# Reading an Antibody's Grip on a Phosphopantetheine-Binding Protein

Our target is a phosphopantetheine-binding protein from Streptomyces, and the binder is an antibody Fv, numbered sequentially along each chain.

Target sequence: MTHTTDSATQPEPTQEFLGVLREFLPALPAGEEPAPEATLASYGLDSLGSISLMLALEETLDMTFPEERLSAETFRTIGSLWQTVTEIRQAP

Starting design, heavy and light chains: VH: QVQLKQSGAELVRPGASVKLSCKASGYTSPHFIMNWLKKRPGQGLEWIARILPVNGKVYYNENFKDKATLTAEKSSSNVYMQLSSLTSEDSAVYFCARFSADPSDGFVIGLGVWGTGTTVTVSS VL: DIVMTQSQKFMSTSGGDRVSITCKTSQNVGSRVAWFQQKPGQSPKLLIYSASTRHTGVSDRFTGSGSGTEFIFTISYAQSEDLADYFCHQDYSKSWTFGAGTKLELK

Folding the sequences together gives this model.
Amino acid sequence: MTHTTDSATQPEPTQEFLGVLREFLPALPAGEEPAPEATLASYGLDSLGSISLMLALEETLDMTFPEERLSAETFRTIGSLWQTVTEIRQAP
Amino acid sequence: QVQLKQSGAELVRPGASVKLSCKASGYTSPHFIMNWLKKRPGQGLEWIARILPVNGKVYYNENFKDKATLTAEKSSSNVYMQLSSLTSEDSAVYFCARFSADPSDGFVIGLGVWGTGTTVTVSS
Amino acid sequence: DIVMTQSQKFMSTSGGDRVSITCKTSQNVGSRVAWFQQKPGQSPKLLIYSASTRHTGVSDRFTGSGSGTEFIFTISYAQSEDLADYFCHQDYSKSWTFGAGTKLELK
Repeated sequence: MTHTTDSATQPEPTQEFLGVLREFLPALPAGEEPAPEATLASYGLDSLGSISLMLALEETLDMTFPEERLSAETFRTIGSLWQTVTEIRQAP
Repeated sequence: QVQLKQSGAELVRPGASVKLSCKASGYTSPHFIMNWLKKRPGQGLEWIARILPVNGKVYYNENFKDKATLTAEKSSSNVYMQLSSLTSEDSAVYFCARFSADPSDGFVIGLGVWGTGTTVTVSS
Repeated sequence: DIVMTQSQKFMSTSGGDRVSITCKTSQNVGSRVAWFQQKPGQSPKLLIYSASTRHTGVSDRFTGSGSGTEFIFTISYAQSEDLADYFCHQDYSKSWTFGAGTKLELK
């Protein structure tokens, strides 16, 4: 069964995205697919870490976070971060 | 107050190498990214590279990838930059710098924490 | 690389006047521009980030504005402690670049 994206705005995270998270968050298990609701703080992310993760994502995914998306809510969970990345990359 | 302490001034011969260090005092986050920058008199700052100390990954300015090598100690807040094959063009003040953190909102997108600078003089 | 152009290398003040410094970028950088102050023998000091947000502890005499390709830094009432070098910085691209700076001097 394939997942539809018509009512959900959150496709499965790419291995490219997850690779950045795993390099940045060593507590994130390498062989385990993380739950979207898991908080980034539960894997050891703090305030300085959130800014540093943003930079690592921008570099690796060749994207730029708009100023209005730079918030604690964006960096709260794996799901919220991935949704934000997806929305930015879909914008014309 | 966080400070980045840099190693002392260096007087070196052409063709030699030098290793500069940068250490955060009061550092509490394992997930920072540290930047190195070059400043020559009368010129703008140049970004050299950045390192993520948790895994040692380095992102280089193309113009410096054959000049600079960044490393970090995993168990401390020390980061290093080695400059190789020195010439007079490498005489400069070198800074380390990182983004600030603001506990109230967590997002200060700016280089608010700077090292004291290390002067490198390559003798002619 | 994104070129950051500060057309004025020097500016003079008599004290108490309004000083504005322009930074133009060679391509759209959104709002990812910062402004720094540097005094002789000192490290750069962050004044403004994200084009217009003052860094913690920075006087409200310093303001920033602009987006896209043109950015303006303003000192509303220049004082003797403001005599310094001022430069812009973009962190929009992977390879960061800086303006060459504008030196504010006493007339």

Every structure and every effect on binding described here is computed, not measured, and any of them may be mistaken.

## Heavy CDR-H2 and CDR-H1, near Glu23 and Phe24

Trial 1 makes two mutations in heavy CDR-H2, Asn55→Tyr and Tyr59→Asn. Together they are predicted to be harmless, with binding about the same, so the starting design remains the best design so far. In that design, heavy Asn55 hydrogen-bonds to the backbone of target Glu23, and heavy Tyr59 packs against target Glu59. The new Tyr55 hydrogen-bonds to Glu23 and packs on both Glu23 and Phe24, while the shorter Asn59 hardly reaches Glu59. Perhaps the gain at one position offsets the loss at the other.

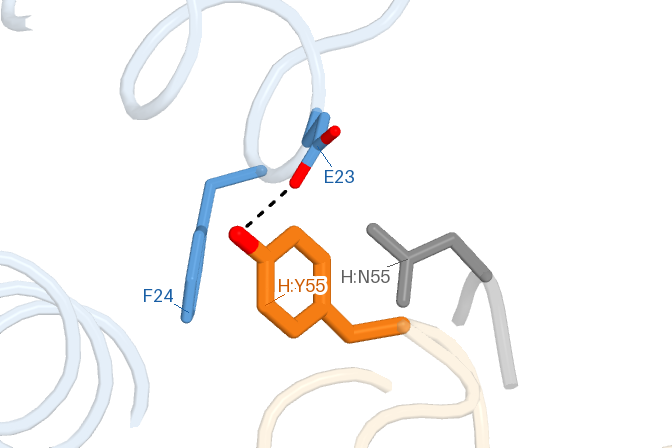
Heavy Asn55→Tyr beside target Glu23 and Phe24, with the old side chain in gray, the new one in orange and the target in blue. Each close-up shows one of several predicted models, with close polar atoms joined by dashes; the text goes by what most predictions agree on, which may be fewer bonds.

Trial 2 combines heavy Val54→Phe in CDR-H2, heavy Phe107→His in CDR-H3 and light Ser31→Tyr in CDR-L1. The trio is predicted to bind much more weakly and is set aside. Before the change, heavy Val54 packs on target Pro26, heavy Phe107 covers Ser50, Ile51, Leu70, Ser71 and Phe75, and light Ser31 only grazes Glu67. The variant's pose is too uncertain to show what replaces those contacts. One possible reason is bulk, since Phe54 and Tyr31 are both much larger than what they replace, but the trial cannot say which mutation does the damage.

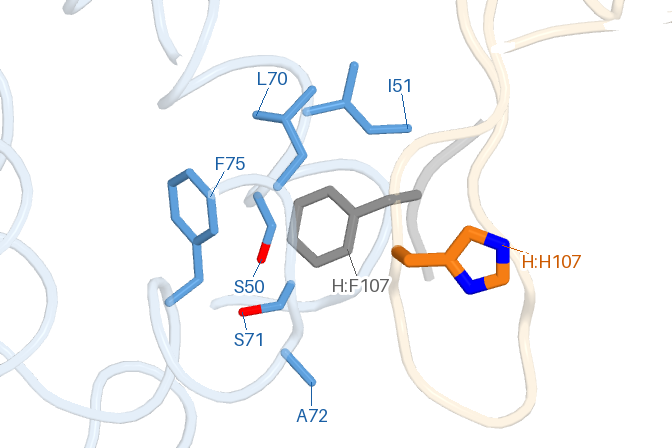
Heavy Phe107→His, with target Ser50, Ile51, Leu70, Ser71, Ala72 and Phe75.

Trial 3 pairs heavy His31→Leu in CDR-H1 with heavy Leu52→Lys in CDR-H2. Binding is predicted to be much weaker, and neither mutation is kept. In the best design so far, the His31 side chain hydrogen-bonds to the backbone of target Phe24 and Gly44 and packs on Phe24, while its own backbone bonds to Ser52. Heavy Leu52 also packs on Phe24. No trustworthy pose exists for the pair. Lys52 would put a positive charge against a greasy aromatic ring, which may be part of the problem.

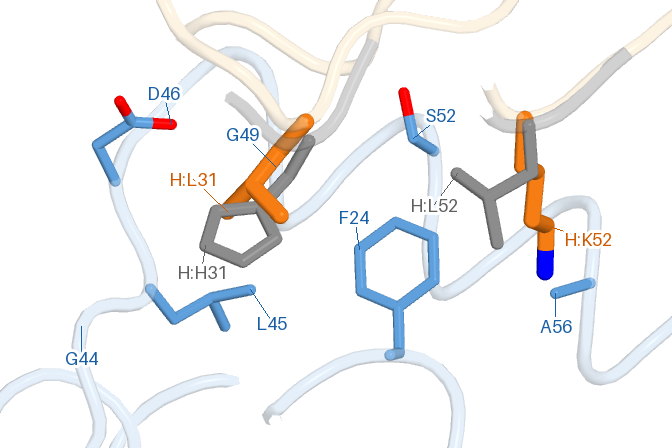
Heavy His31→Leu and Leu52→Lys laid onto the earlier design's pose, with target Phe24, Gly44, Leu45, Asp46, Gly49, Ser52 and Ala56.

## Both chains around Leu48, Glu58 and Glu59

Trial 4 enlarges two small residues, with heavy Ala101→Trp in CDR-H3 and light Ser50→Arg in CDR-L2. The result is predicted to be very harmful, so the best design so far does not change. Heavy Ala101 packs on target Leu48, and light Ser50 packs on Glu67. The model does not settle on a dependable arrangement for the variant. An arginine near Glu67 is at least sensibly charged, so the jump in size from alanine to tryptophan is the likelier suspect, though the two are never separated.

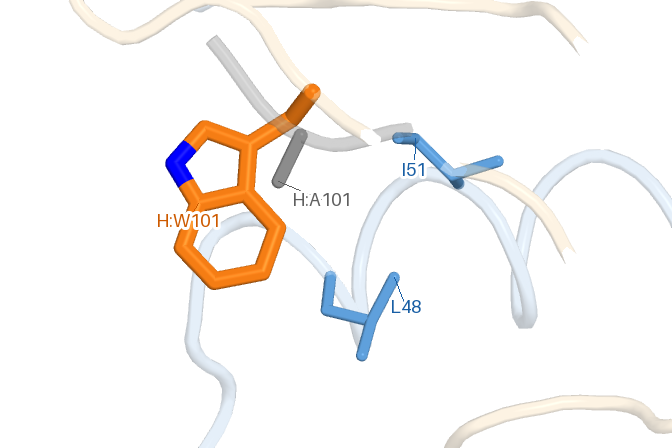
Heavy Ala101→Trp, with target Leu48 and Ile51.

Trial 5 changes heavy His31→Val and Phe32→Val, both in CDR-H1, and light Arg32→Leu in CDR-L1. This version is predicted to bind far more weakly and goes no further. Heavy His31 makes the contacts with Phe24, Gly44 and Ser52 already described, and heavy Phe32 packs on target Leu48. Light Arg32 forms a salt bridge with Glu58 and hydrogen-bonds to the backbone of Phe65. The variant's own contacts cannot be read with confidence. Leucine has no charge to offer Glu58, a plausible reason for at least some of the loss.

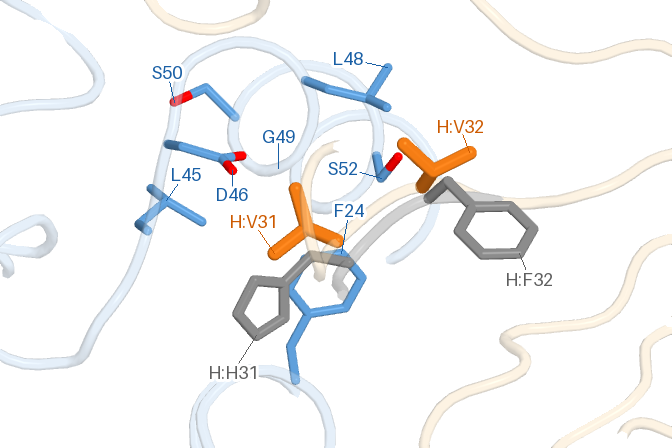
Heavy His31→Val and Phe32→Val laid onto the earlier design's pose, with target Phe24, Leu45, Asp46, Leu48, Gly49, Ser50 and Ser52.

Trial 6 brings in heavy Pro30→Asn from CDR-H1, along with heavy Phe99→Arg and Ile109→Phe from CDR-H3. The set is predicted to be harmful by a wide margin, and the earlier residues stay. Heavy Pro30 has only a marginal touch on target Asp46. Heavy Phe99 packs on Ile51 and Leu55, and heavy Ile109 on Met54 and Leu70. Where the new side chains go is unclear. A charged Arg99 seems a poor match for the greasy Ile51 and Leu55, but the blame may be shared.

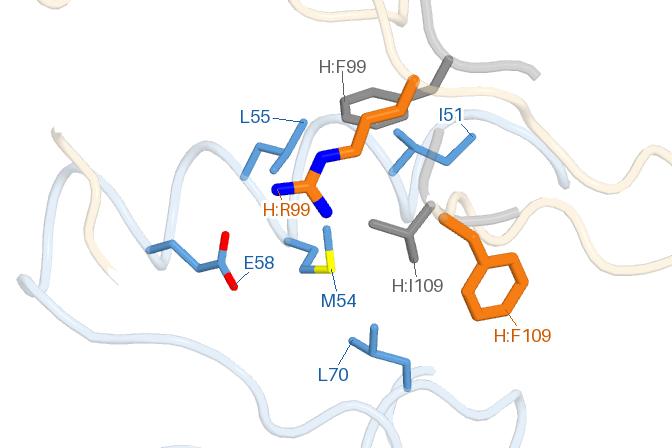
Heavy Phe99→Arg and Ile109→Phe, with target Ile51, Met54, Leu55, Glu58 and Leu70.

Trial 7 joins heavy Tyr59→Leu in CDR-H2 to light Lys94→Val in CDR-L3. Much weaker binding is predicted, and the best design so far stands. Heavy Tyr59 packs on target Glu59, and light Lys94 packs on Glu59 and Asp62. The new pose cannot be relied on. Both replacements are greasy and uncharged, yet they face acidic residues, which probably favor polar or positive partners.

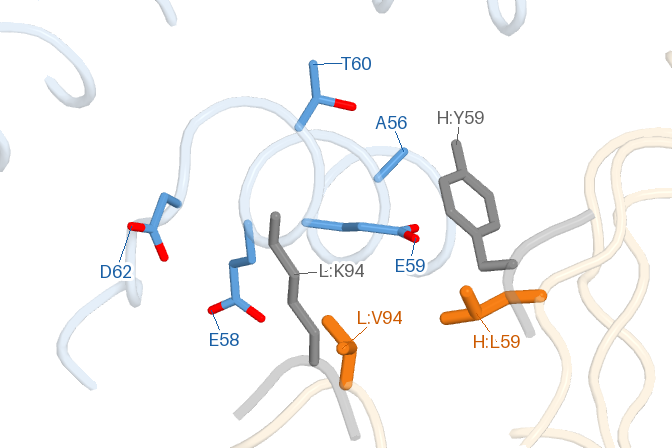
Light Lys94→Val and heavy Tyr59→Leu, with target Ala56, Glu58, Glu59, Thr60 and Asp62.

## Heavy CDR-H3 over Ile51 and Leu55

Trial 8 stays within CDR-H3, with heavy Arg98→Gln, Phe99→Arg and Ile109→Lys. It is predicted to bind more weakly, though the drop is plain rather than large, and it is not adopted. Heavy Arg98 packs on target Leu48, while Phe99 and Ile109 pack on the greasy residues named in trial 6. Again the modelled contacts are not firm enough to interpret. Two new positive charges over a greasy surface are a reasonable explanation, without showing which matters more.

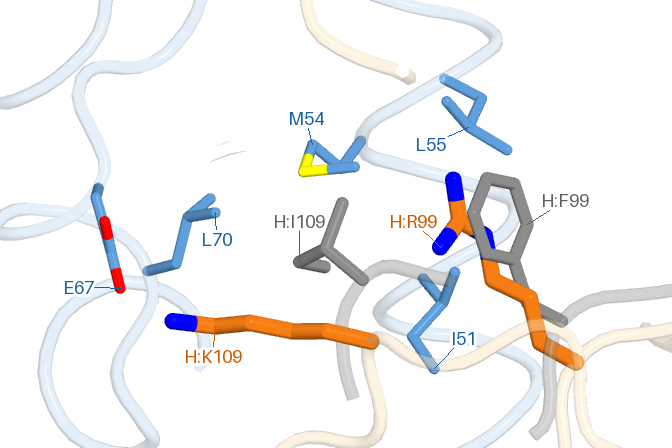
Heavy Phe99→Arg and Ile109→Lys, with target Ile51, Met54, Leu55, Glu67 and Leu70.

## Light CDR-L1 beside Glu67

Trial 9 makes a single mutation, light Ser31→Gly in CDR-L1. It is predicted to be helpful, and it is carried forward as the best design so far. The serine scarcely meets target Glu67, whereas the backbone of Gly31 hydrogen-bonds to it. With no side chain in the way, glycine may let the loop come closer. Because nothing else changes, this predicted gain belongs to Gly31.

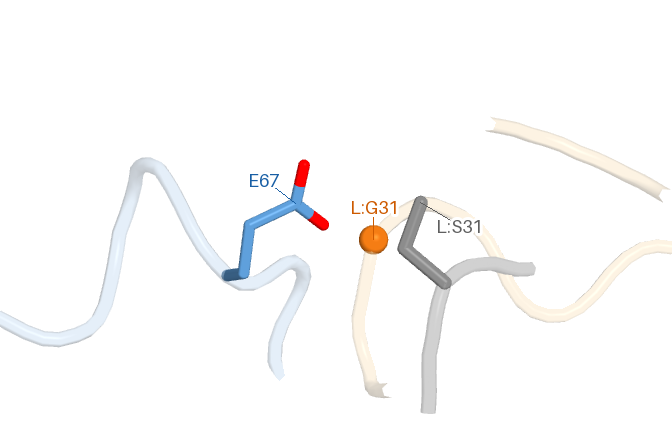
Light Ser31→Gly, with target Glu67.

Trial 10 tests the next residue alone, light Arg32→His. The mutation is predicted to be severely harmful, so Arg32 stays. In the current best, Arg32 has its salt bridge with target Glu58 and its hydrogen bond to the Phe65 backbone, and it also packs on Glu67 and Leu70. The histidine variant has no reliable pose. Histidine is shorter and carries a weaker positive charge, so it probably cannot fill the same role.

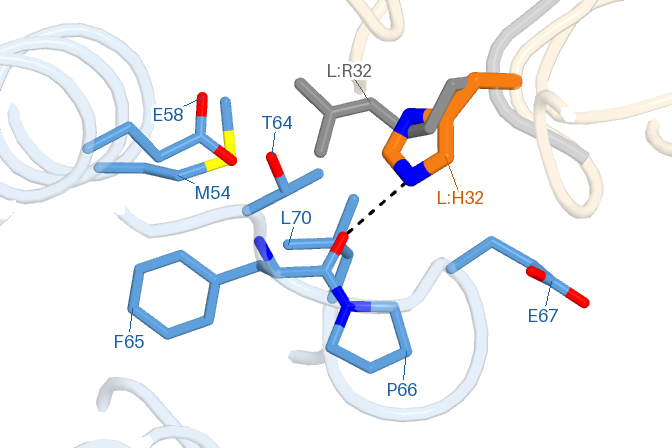
Light Arg32→His, with target Met54, Glu58, Thr64, Phe65, Pro66, Glu67 and Leu70.

## Heavy CDR-H1 and CDR-H2, from Ser52 to Glu59

Trial 11 combines heavy Ile33→Val in CDR-H1 with heavy Tyr59→His in CDR-H2. The pair is predicted to bind more tightly, and both mutations join the best design so far. Val33 keeps the packing that Ile33 has on target Ser52 and Leu55. His59 still packs on Glu59, as the tyrosine does, and adds a hydrogen bond to it. That extra polar contact with an acid may explain the gain, but the mutations are not tested apart.

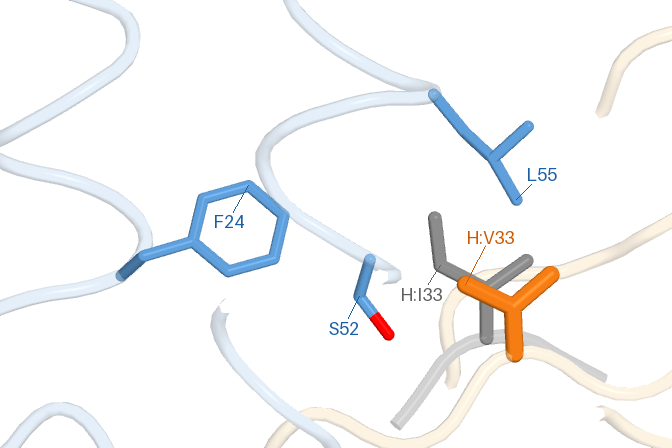
Heavy Ile33→Val, with target Phe24, Ser52 and Leu55.

## Heavy CDR-H3 and its neighbors, around Leu70 and Phe75

Trial 12 sets heavy Phe107→Pro in CDR-H3 beside light Gly31→Ile in CDR-L1. Binding is predicted to be much weaker, and both positions keep their earlier residues. Phe107 covers target Ser50, Ile51, Leu70, Ser71 and Phe75, and the Gly31 backbone holds Glu67. What the variant does instead is not resolved. Proline stiffens a loop and isoleucine restores bulk where glycine has none, so either could be at fault.

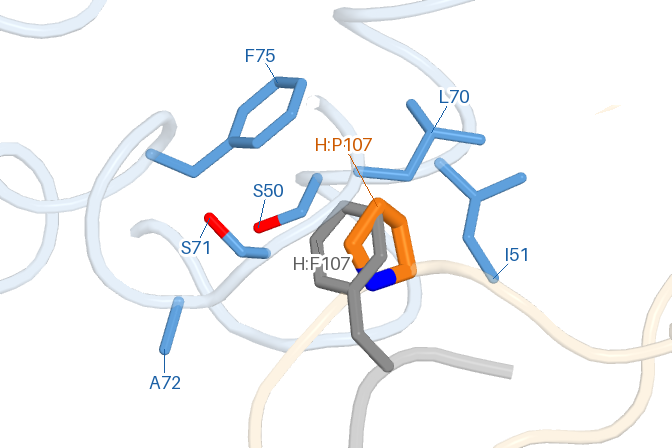
Heavy Phe107→Pro, with target Ser50, Ile51, Leu70, Ser71, Ala72 and Phe75.

Trial 13 gathers heavy Pro30→Leu, heavy Ala101→Leu and light Gly30→Ser. The combination is predicted to be harmful, though not drastically, and it is left behind. Leu101 packs on target Ser47 as well as Leu48, where alanine reaches only Leu48. Ser30 packs on Pro66 and forms a backbone-to-backbone hydrogen bond with Glu67, but neighboring Gly31 loses its own bond to Glu67. Leu30 finds no lasting contact. These contacts do not clearly explain the weaker prediction.

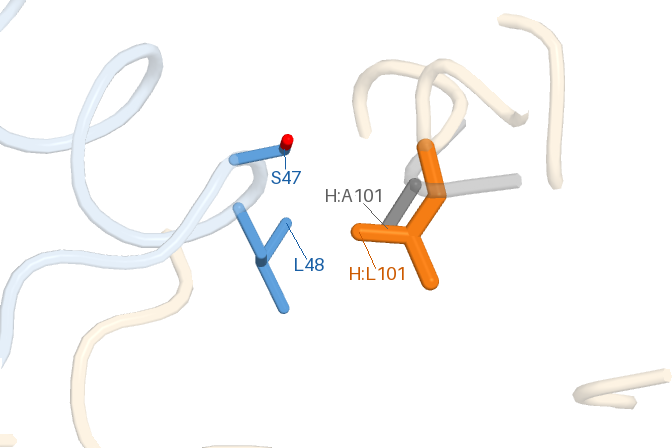
Heavy Ala101→Leu, with target Ser47 and Leu48.

Trial 14 makes heavy Phe107→Ile and light Lys94→His. Together they are predicted to be harmless, leaving binding about the same, and the best design so far is retained. Ile107 still packs on target Ile51, Leu70, Ser71 and Phe75, losing only Ser50. Lys94 starts with a salt bridge to Asp62 and a hydrogen bond to the Glu59 backbone, along with packing on Glu59. His94 packs on Glu58 instead. Heavy Lys57 also loses its salt bridge with Glu23. With so many polar contacts gone, the contacts alone do not explain the even result.

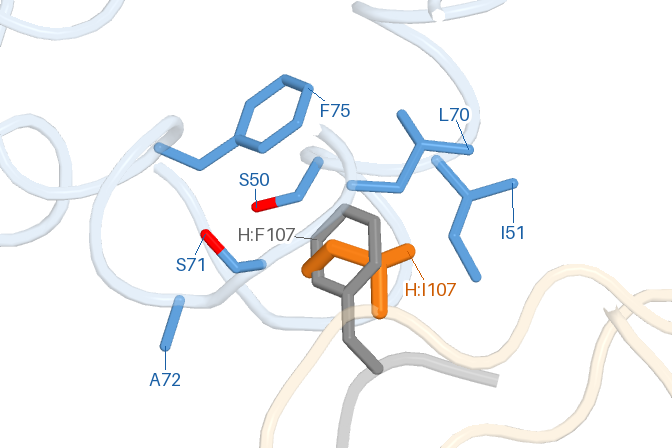
Heavy Phe107→Ile, with target Ser50, Ile51, Leu70, Ser71, Ala72 and Phe75.

Trial 15 makes three heavy-chain mutations, His31→Phe in CDR-H1 and Phe107→Arg and Val108→Ile in CDR-H3. The trio is predicted to be helpful and is carried forward. Phe31 gives up the side-chain hydrogen bond to the Phe24 backbone, but packs on target Phe24, Pro26 and Gly49 and keeps its backbone bond to Ser52. Arg107 touches the target only lightly. Ile108, where valine has little contact, now packs on Ile51, Met54, Leu70 and Phe75 and shares a backbone-to-backbone hydrogen bond with Leu70. Elsewhere, heavy Arg50 gains a salt bridge with Glu59 and Phe99 reaches Met54, while Phe32 and Ile109 lose their packing on Leu48 and Leu70. Ile108 probably takes over much of the greasy contact that Phe107 gives up, though the trial cannot divide the credit.

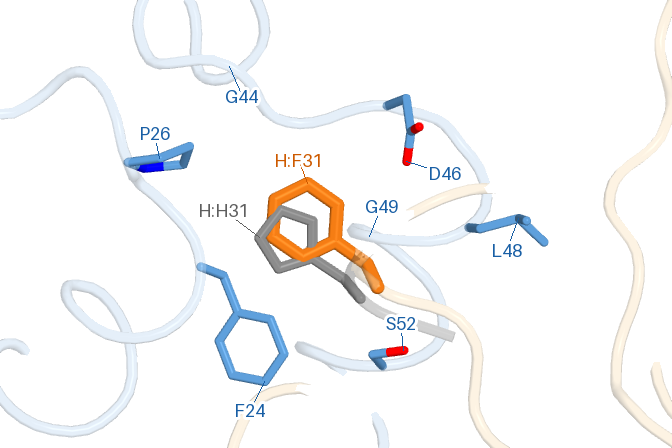
Heavy His31→Phe, with target Phe24, Pro26, Gly44, Asp46, Leu48, Gly49 and Ser52.

The design from trial 15 is the overall best, and it is predicted to bind far more tightly than the starting design.

Final design, heavy and light chains: VH: QVQLKQSGAELVRPGASVKLSCKASGYTSPFFVMNWLKKRPGQGLEWIARILPVNGKVHYNENFKDKATLTAEKSSSNVYMQLSSLTSEDSAVYFCARFSADPSDGRIIGLGVWGTGTTVTVSS VL: DIVMTQSQKFMSTSGGDRVSITCKTSQNVGGRVAWFQQKPGQSPKLLIYSASTRHTGVSDRFTGSGSGTEFIFTISYAQSEDLADYFCHQDYSKSWTFGAGTKLELK

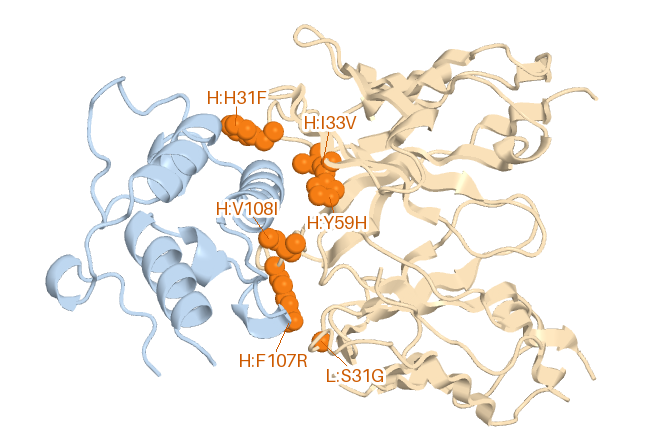
The whole final complex, with the target in pale blue, the binder in pale orange and the side chains that differ from the start as orange spheres.

## What this target wants from a binder

The predictions favor positive or polar side chains facing the target's acids. Light Arg32, which pairs with Glu58, has the clearest support, because changing it alone is predicted to be very costly. Light Lys94 suits Glu59 and Asp62. Histidine is tolerated there alongside another mutation, while valine appears only in a much weaker pair. At heavy 59, histidine suits Glu59 and leucine looks risky, again from paired mutations. Heavy Lys57 and Asn55 serve Glu23.

The greasy patch of Ile51, Met54, Leu70 and Phe75 favors greasy partners, here heavy Phe99 and Ile108. Arginine at heavy 99 appears only in weaker designs, always with other mutations. Heavy 107 is more permissive: isoleucine and arginine are both acceptable in their combinations, whereas histidine and proline occur only in much weaker ones. Near Phe24, an aromatic residue at heavy 31 looks better than leucine or valine, though neither is tested alone.

Finally, the predictions favor little bulk in tight places. Glycine at light 31 is supported by a trial of its own, and the larger tyrosine and isoleucine appear only in failing combinations. Heavy Ala101 is best left small, since tryptophan and leucine both come with weaker predicted binding, if never in isolation.